Reshaping an antibody interface against a Microbacterium DUF3263 protein

A leucine sits between two glycines, with an aspartate on either side, in a loop joining two helices of a DUF3263 domain-containing protein from Microbacterium. That loop and the nearby helices formed the site for an antibody Fv. Every structure here was predicted, and every verdict on binding was inferred from those models without any measurement.

Target sequence: MPAPTVQQLLDFEAAHADGLGDIEGEIRRMLGIPPARYFQLLMRAAATMEGQAHDAITAHRILRQIATSRATAAPSPGRAGPRGARS

Starting Fv: VH: QVQLVQSGGEVKKPGASVKVSCKASGYFLLQQTISWVRQAPGQGLEWMGWIKLLDGKTKYAQKVQGRVSMTIDTHTSTANMELRSLRSDDTAVYYCAKSWPSLVATRPFGTLDVWGQGTTVTVSS VL: DVVMTQSPLSLPVTLGQPASISCRSSQSLVDSKGNNVLSWFQQRPGQSPRRLIYKASYRYSGVPDRFSGSGSGTDFTLKISRVEAEDVGVYYCMQTLQEPLTFGGGTKVEIK

Backbone model:
């Protein structure tokens, strides 16, 4: 199968944003990519002018999620849990 | 496809702690969430909490809040659940389950897609 | 917490006959997009739970078409059109609309 387009990636995310269903299987079947590559390709698609022209709501939601993840992920060595702090 | 392989069964005394591990046979996608669910003998399923693999954020069920810790070891791709101050009513099969993330603001994941084989923890004096 | 109530608790069925399992929630399971955030699982004797249905009515890949889900809001049904010997086990509904995640108490399907 050819590589998924920006439009196909955003349409897939809009239809599956709730995480319900066999998403990894659907990525393989519908997009023809390994699920491991999905979020990288999705974030690139959301950042393009083409992607935002196609589906601004979905593109901006994805971009906000990246910013939120960076803010929540930045500070904590304690995320490895109490054992990481003691070992 | 991806399987979740859990650590072996354990027998513990009241007051001890137990640590159950859960490892993906292939890979974890760091955007995914691991939930822990337990099942006492002859009983139904009880959700214990979840951990987001990307940032280590956790949420615990009220019944086990304060006694449970969920962690991720990114070097070994292993999720761990530790339950402390064990009581006889903690005797159960403990399952890990993997979820695809949810971008809907009210919840962190969709459903429980892939389940581990279960780890039997027996707490007896 | 959203309370999930299943009925019946035990369901003996003649091989080849239909089975119907009810799940009711204490609150609507409809999300802001109109989806019913309700899943069904099968647990065969001695095994871990296995996914069957998501969004009340969609079968996961590999689930036989004799399994169907229906319902909306607070009332949901799992049907097995013709029960086979391999369908013996306990069936659970689960909601993930809000935390804590909650399961129904289970319905044990047996061949009589």
């Amino acid at each position: 199968m050819p590589a998924p387009t920006v439009q196909q990636l955003l349409d897939f995310e809009a239809a599956h944003a709730d995480g319900l269903g066999d998403i990894e299987g659907e990525i393989r079947r519908m997009l023809g990519i390994p699920p491991a590559r999905y979020f990288q390709l999705l974030m690139r698609a959301a950042a393009t002018m083409e992607g935002q022209a196609h589906d601004a709501i979905t593109a901006h939601r994805i971009l906000r999620q990246i910013a939120t993840s960076r803010a929540t992920a930045a500070p904590s060595p304690g995320r490895a849990g109490p054992r990481g702090a003691r070992s | 496809q991806v399987q979740l392989v859990q650590s072996g069964g354990e027998v513990k005394k009241p007051g001890a702690s137990v640590k159950v591990s859960c490892k993906a046979s292939g890979y974890f996608l760091l955007q995914q969430t691991i939930s822990w669910v337990r099942q006492a003998p002859g009983q139904g399923l009880e959700w214990m909490g979840w951990i987001k693999l990307l940032d280590g954020k956790t949420k615990y069920a009220q019944k086990v809040q304060g006694r449970v810790s969920m962690t991720i070891d990114t070097h070994t791709s292993t999720a761990n659940m530790e339950l402390r101050s064990l009581r006889s009513d903690d005797t159960a099969v403990y399952y890990c389950a993997k979820s695809w993330p949810s971008l809907v603001a009210t919840r962190p994941f969709g459903t429980l897609d892939v389940w581990g084989q279960g780890t039997t923890v027996t707490v007896s004096s | 917490d959203v309370v999930m109530t299943q009925s019946p608790l035990s369901l003996p069925v003649t091989l080849g006959q239909p089975a119907s399992i009810s799940c009711r929630s204490s609150q609507s399971l409809v999300d802001s997009k109109g989806n019913n955030v309700l899943s069904w699982f099968q647990q065969r004797p001695g095994q871990s739970p296995r996914r069957l249905i998501y969004k009340a009515s969609y079968r996961y890949s590999g689930v036989p078409d004799r399994f169907s889900g229906s319902g909306s809001g607070t009332d949901f049904t799992l049907k097995i059109s013709r029960v086979e010997a391999e369908d013996v086990g306990v069936y659970y509904c689960m909601q993930t609309l809000q935390e804590p995640l909650t399961f129904g108490g289970g319905t044990k399907v047996e061949i009589k």

Heavy and light chain residues carry the prefixes H: and L:, target residues have none, and numbering runs sequentially along each chain. Each mutant was built on and compared with the reference, the best design up to that point.

The first mutant was H:L29T/H:F109Y/L:D31N. H:L29 lay against P35 and A36, H:F109 grazed D18, and L:D31 sat near the like charge of D18. The modelled interface improved, making this the reference. In a shifted pose, L:N31 hydrogen-bonded to D18, H:T29 kept only A36, and H:Y109 had no steady contact. Replacing repulsion with a hydrogen bond plausibly helped, even though L:K55 lost its salt bridge to D18.

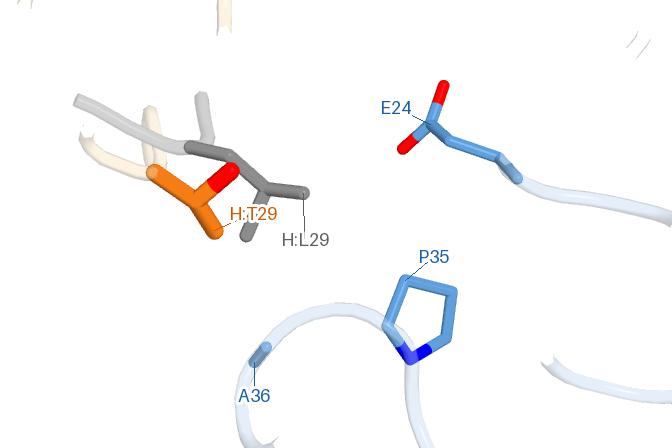
H:L29T near E24, P35 and A36, with the old side chain gray, the new one orange and target residues blue. In every panel, a dashed line is a polar contact in that particular model; the text follows the consensus of the predictions, so the two can differ.

L:N31K/L:K55M replaced that asparagine and a lysine resting on L20. Computed binding went down. L:M55 still met L20, but L:K31 only brushed D18, and L:N35 also lost a hydrogen bond to it. An opposite charge did not guarantee a salt bridge, perhaps because lysine was too long for the spot.

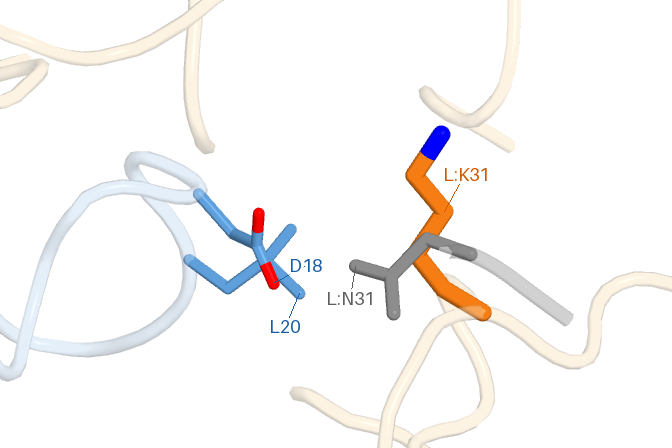
L:N31K with target residues D18 and L20.

In H:L30I/H:T33A/L:T96I, the original leucine contacted F39, H:T33 had no steady partner, and L:T96 skimmed L20. This mutant was predicted to bind worse. H:I30 retained F39 and L:I96 settled against L20, but the hydrogen bonds from L:N31 to D18 and from the H:L54 backbone to S69 disappeared. Those indirect losses may have outweighed the gains.

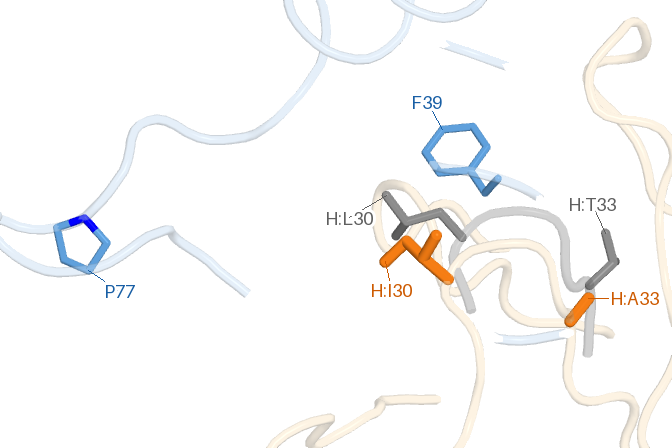
H:L30I/H:T33A with target residues F39 and P77.

Next came H:L54E/H:D113Q. H:L54, in CDR-H2, spanned F39, Q65 and S69, while H:D113 hardly reached G21. The modelled interface deteriorated sharply. H:E54 stayed on S69 and made a backbone hydrogen bond to T72, but left F39 and Q65. H:Q113 bonded to the G21 backbone, while L:N31 let go of D18. A carboxylate was probably a poor replacement for leucine beside an aromatic ring.

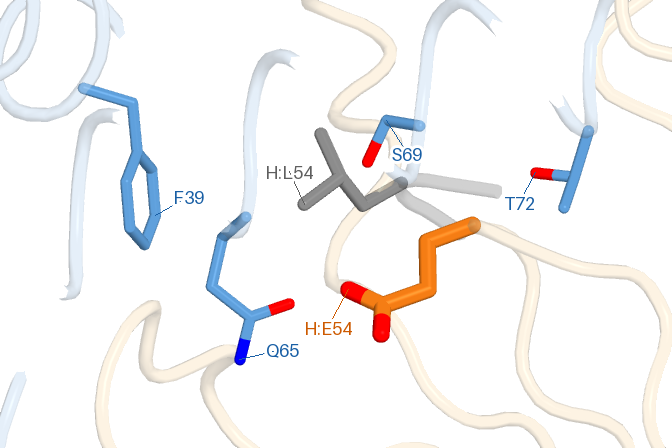
H:L54E with target residues F39, Q65, S69 and T72.

H:T29Y/H:Q31R/H:G110S altered a threonine on A36, a glutamine on Y38 and F39, and a glycine at the edge of G19 and L20. Computed binding fell a long way. The pose moved, H:Y29 remained on A36, and H:S110 found no steady partner. H:R31 formed a salt bridge with E13, but H:S102 and the H:V104 backbone lost their hydrogen bonds to it. The arginine may have competed with CDR-H3 for the same glutamate.

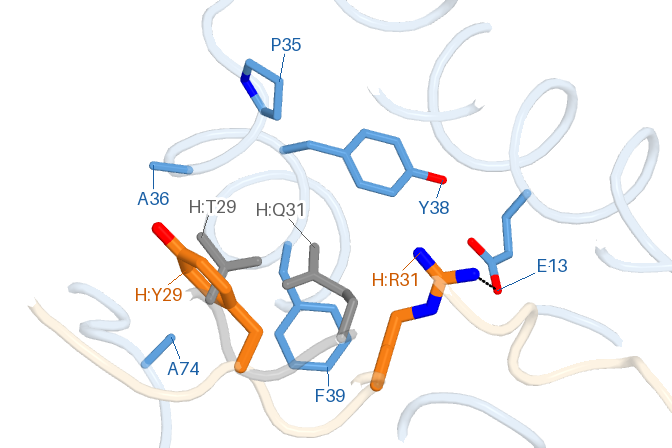
H:Q31R/H:T29Y with target residues E13, P35, A36, Y38, F39 and A74.

H:Q32L/L:Y54N changed a glutamine with slight contact to E24 and a framework tyrosine lying over L20 and G21. The prediction was for better binding, and the mutant became the reference. L:N54 gave up L20 but hydrogen-bonded to the G21 backbone, and H:L32 had no steady contact. As the pose shifted, H:Y27 gained E24 and P35 while H:V104 lost E13. With contacts traded both ways, the source of the gain was unclear.

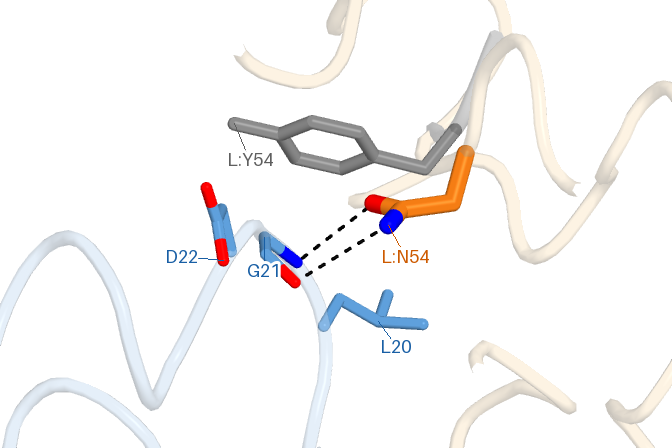
L:Y54N with target residues L20, G21 and D22.

H:P101L/H:V104I lay within CDR-H3, where the proline grazed E13 and G19 and the valine touched A17, T58 and R61. Computed binding went up, and both substitutions were carried forward. H:L101 made no steady contact, but H:I104 added E13, A14 and a backbone hydrogen bond to R61, and H:L103 reached L42. The extra carbon may have filled the space between helices better, or losing proline may have let the loop settle.

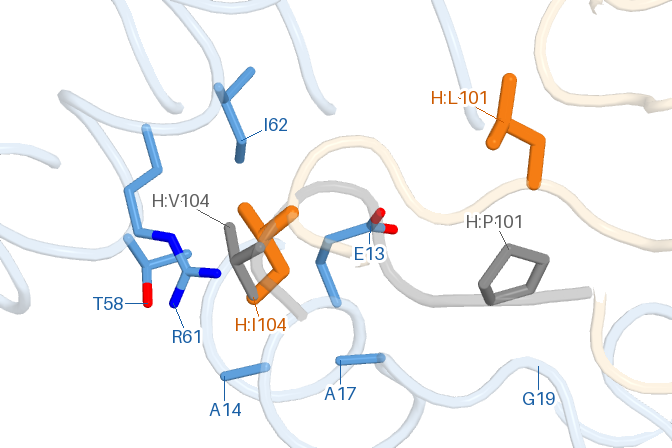
H:V104I/H:P101L with target residues E13, A14, A17, G19, T58, R61 and I62.

H:Q31H/H:I104A exchanged that isoleucine along with the glutamine, which now hydrogen-bonded to E13 besides touching Y38 and F39. The modelled interface deteriorated. H:H31 kept both aromatic neighbours but lost E13, and H:A104 made only a backbone hydrogen bond to E13. Alanine was probably too small to span the helices.

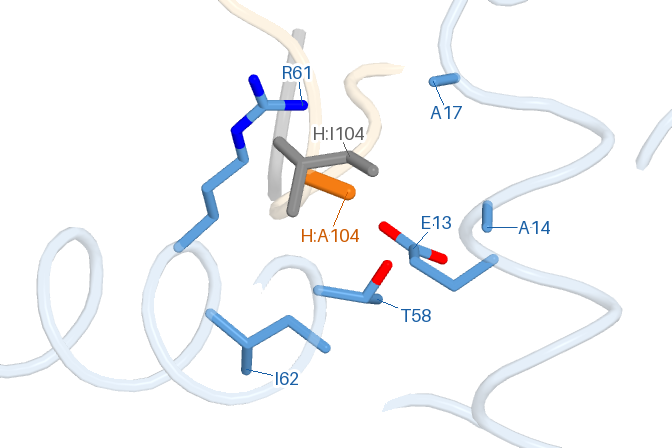
H:I104A with target residues E13, A14, A17, T58, R61 and I62.

In H:G110A/L:Y58D, the glycine had marginal contact with L20 and the tyrosine covered G21 and D22. Computed binding stayed about level, so the reference stood. Neither new residue held a steady contact, but in a shifted pose H:Y109 picked up D18 and L20, and L:Y60 picked up D22. These neighbours seemed to compensate.

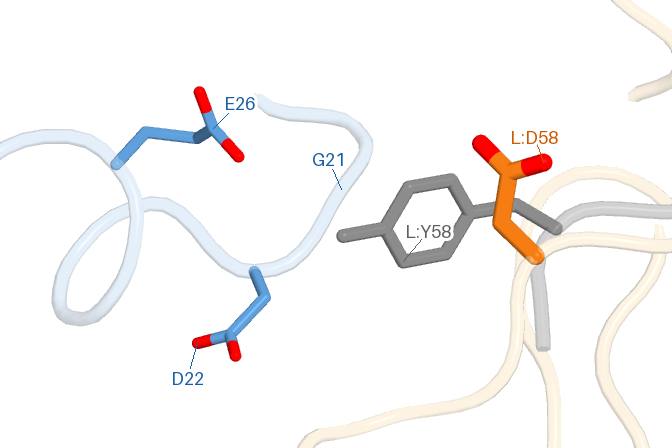
L:Y58D with target residues G21, D22 and E26.

H:W100M/H:S102H replaced a tryptophan set against I23, E24, I27 and Y38, and a serine that touched A17 and hydrogen-bonded to E13. The mutant was predicted to bind far worse. H:M100 lost only Y38, while H:H102 kept the E13 bond and spread onto F12, H16 and I23. The contacts alone did not explain the drop, though flexible methionine may have filled the site less well than a broad, rigid indole.

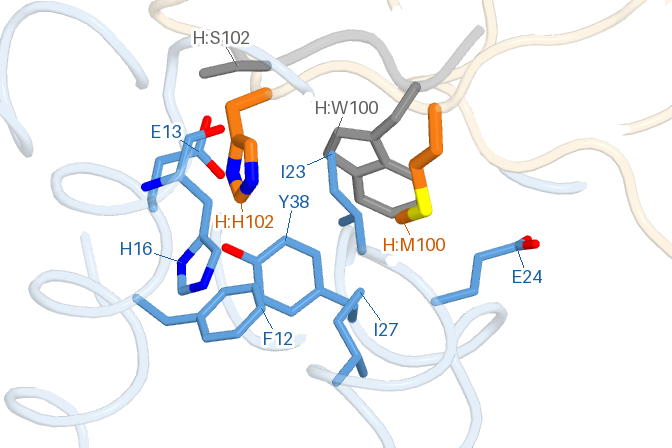
H:S102H/H:W100M with target residues F12, E13, H16, I23, E24, I27 and Y38.

H:T29L/H:L54H/H:G110Y involved a threonine now just brushing F39, the leucine across F39, Q65 and S69, and the glycine beside L20. Computed binding declined. H:L29 made only glancing contacts and H:Y110 none that lasted. Like the earlier glutamate, H:H54 held S69 but lost F39 and Q65, again suggesting that this patch suited leucine better than a polar side chain.

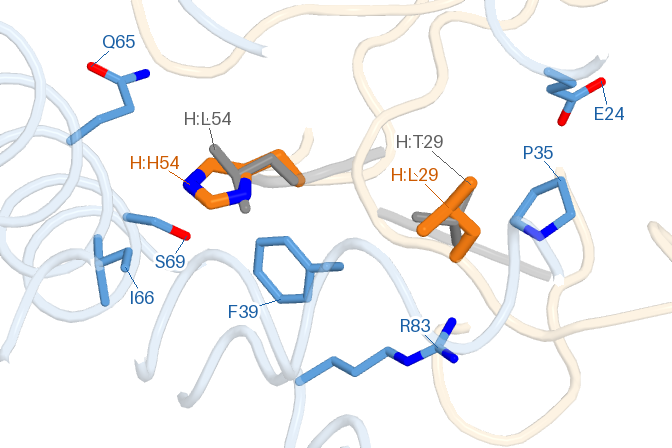
H:L54H/H:T29L with target residues E24, P35, F39, Q65, I66, S69 and R83.

H:I104V/L:N54Y restored two starting residues, replacing the isoleucine that reached from E13 to R61 and the asparagine bonded to G21. The modelled interface was essentially as good as before, and the reference was retained. H:V104 kept E13, A17 and R61 but lost A14 and T58, while L:Y54 regained L20. Either the effects cancelled or both were small.

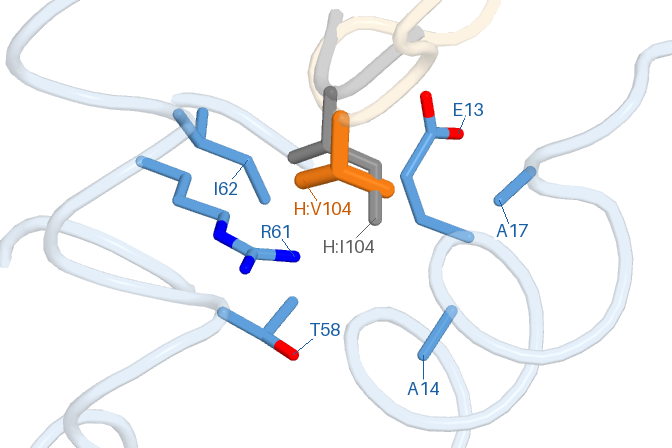
H:I104V with target residues E13, A14, A17, T58, R61 and I62.

H:W100N/H:I104Y/L:K33T changed the tryptophan on I23, E24, I27 and Y38, the same isoleucine, and a lysine bonded to the A15 backbone. Computed binding dropped steeply. H:N100 merely skimmed the surface, H:Y104 reached I62 but lost A14 and T58, and L:T33 hydrogen-bonded to D18. The pose shifted, and H:L30 and H:Q31 shed contacts. Small, polar asparagine probably could not cover the isoleucine patch, and tyrosine may have been too bulky.

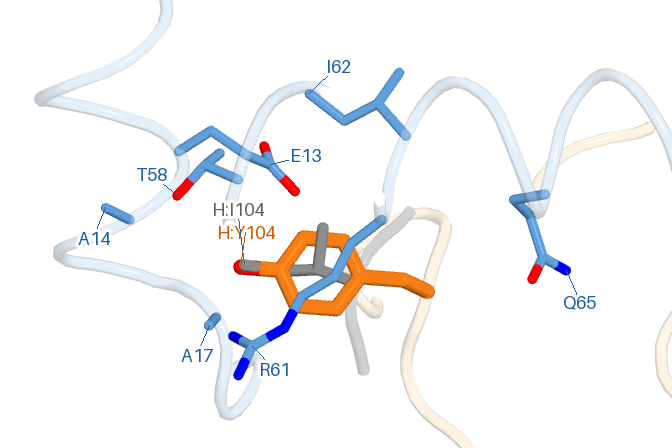
H:I104Y with target residues E13, A14, A17, T58, R61, I62 and Q65.

H:S102H/H:I104A/H:G110M revisited the serine bonded to E13, the isoleucine between the helices and the glycine near L20. Predicted binding was worse. In the altered pose, H:H102 bonded to the H16 backbone instead of E13, H:M110 had no steady contact, and H:A104 again lost its side-chain packing, a likely cost. With tryptophan retained, the decline was milder than for H:W100M/H:S102H, hinting at the indole's value.

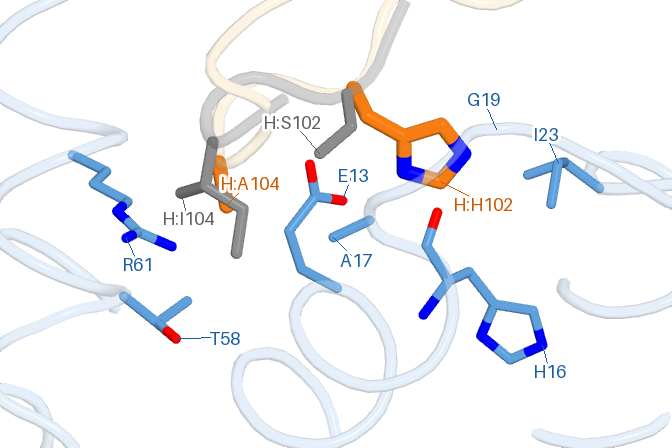
H:I104A/H:S102H with target residues E13, H16, A17, G19, I23, T58 and R61.

In H:Y27H/H:P108V/L:N54Y, the tyrosine hydrogen-bonded to E24 and lay against P35 and A36, the proline had no steady contact, and the asparagine bonded to G21. The modelled interface improved, giving a new reference. Neither H:H27 nor H:V108 held the target, while L:Y54 returned to L20. The pose shifted, with H:W100 trading Y38 for E13 and H16. The benefit may have come from this reseating, which no single substitution could be credited with.

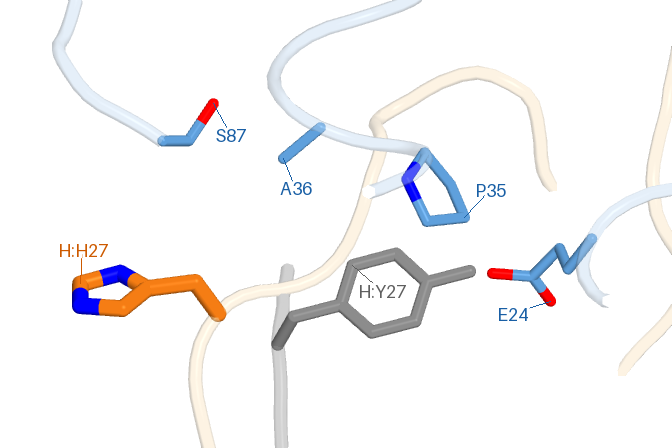
H:Y27H with target residues E24, P35, A36 and S87.

That mutant was the best overall, with a confidently modelled interface and far better predicted binding than the start. It carried H:Y27H/H:L29T/H:Q32L/H:P101L/H:V104I/H:P108V/H:F109Y/L:D31N.

Final Fv: VH: QVQLVQSGGEVKKPGASVKVSCKASGHFTLQLTISWVRQAPGQGLEWMGWIKLLDGKTKYAQKVQGRVSMTIDTHTSTANMELRSLRSDDTAVYYCAKSWLSLIATRVYGTLDVWGQGTTVTVSS VL: DVVMTQSPLSLPVTLGQPASISCRSSQSLVNSKGNNVLSWFQQRPGQSPRRLIYKASYRYSGVPDRFSGSGSGTDFTLKISRVEAEDVGVYYCMQTLQEPLTFGGGTKVEIK

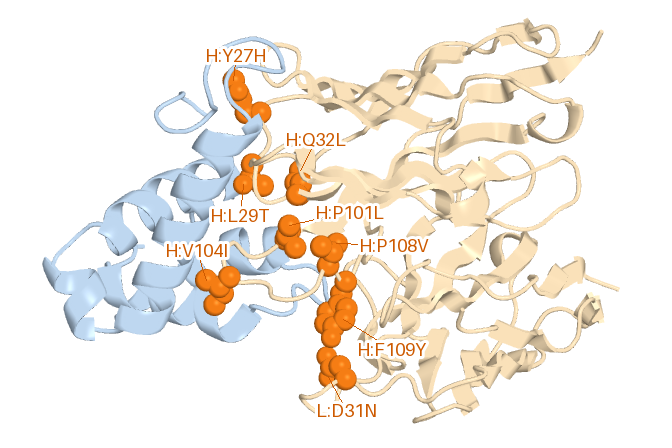
The final complex, with the target pale blue, the binder pale orange and side chains that differ from the start as orange spheres.

Since substitutions always came in groups, the preferences at single positions remain inferences. On the helices, the predictions favored hydrophobic side chains of fitting size: H:W100 against I23 and I27, and isoleucine, or perhaps valine, at H:104 among A17, T58 and R61. Leucines at H:30, H:54 and H:103 surrounded F39, with H:L103 also reaching L42, I62 and I66.

At the acidic residues, the predictions favored neutral hydrogen-bond donors, with H:Q31 and H:S102 at E13 and L:N31 at D18, alongside the existing salt bridges from H:K98 to E24 and L:R51 to D22. The loop leucine, L20, was covered by H:Y109, H:T111, L:V37, L:Y54 and L:K55, although L:54 also tolerated asparagine. The models argued against shrinking H:W100, putting alanine or tyrosine at H:104, making H:54 polar, leaving an acid beside D18, and placing long basic side chains at H:31 or L:31 simply because an acid was near.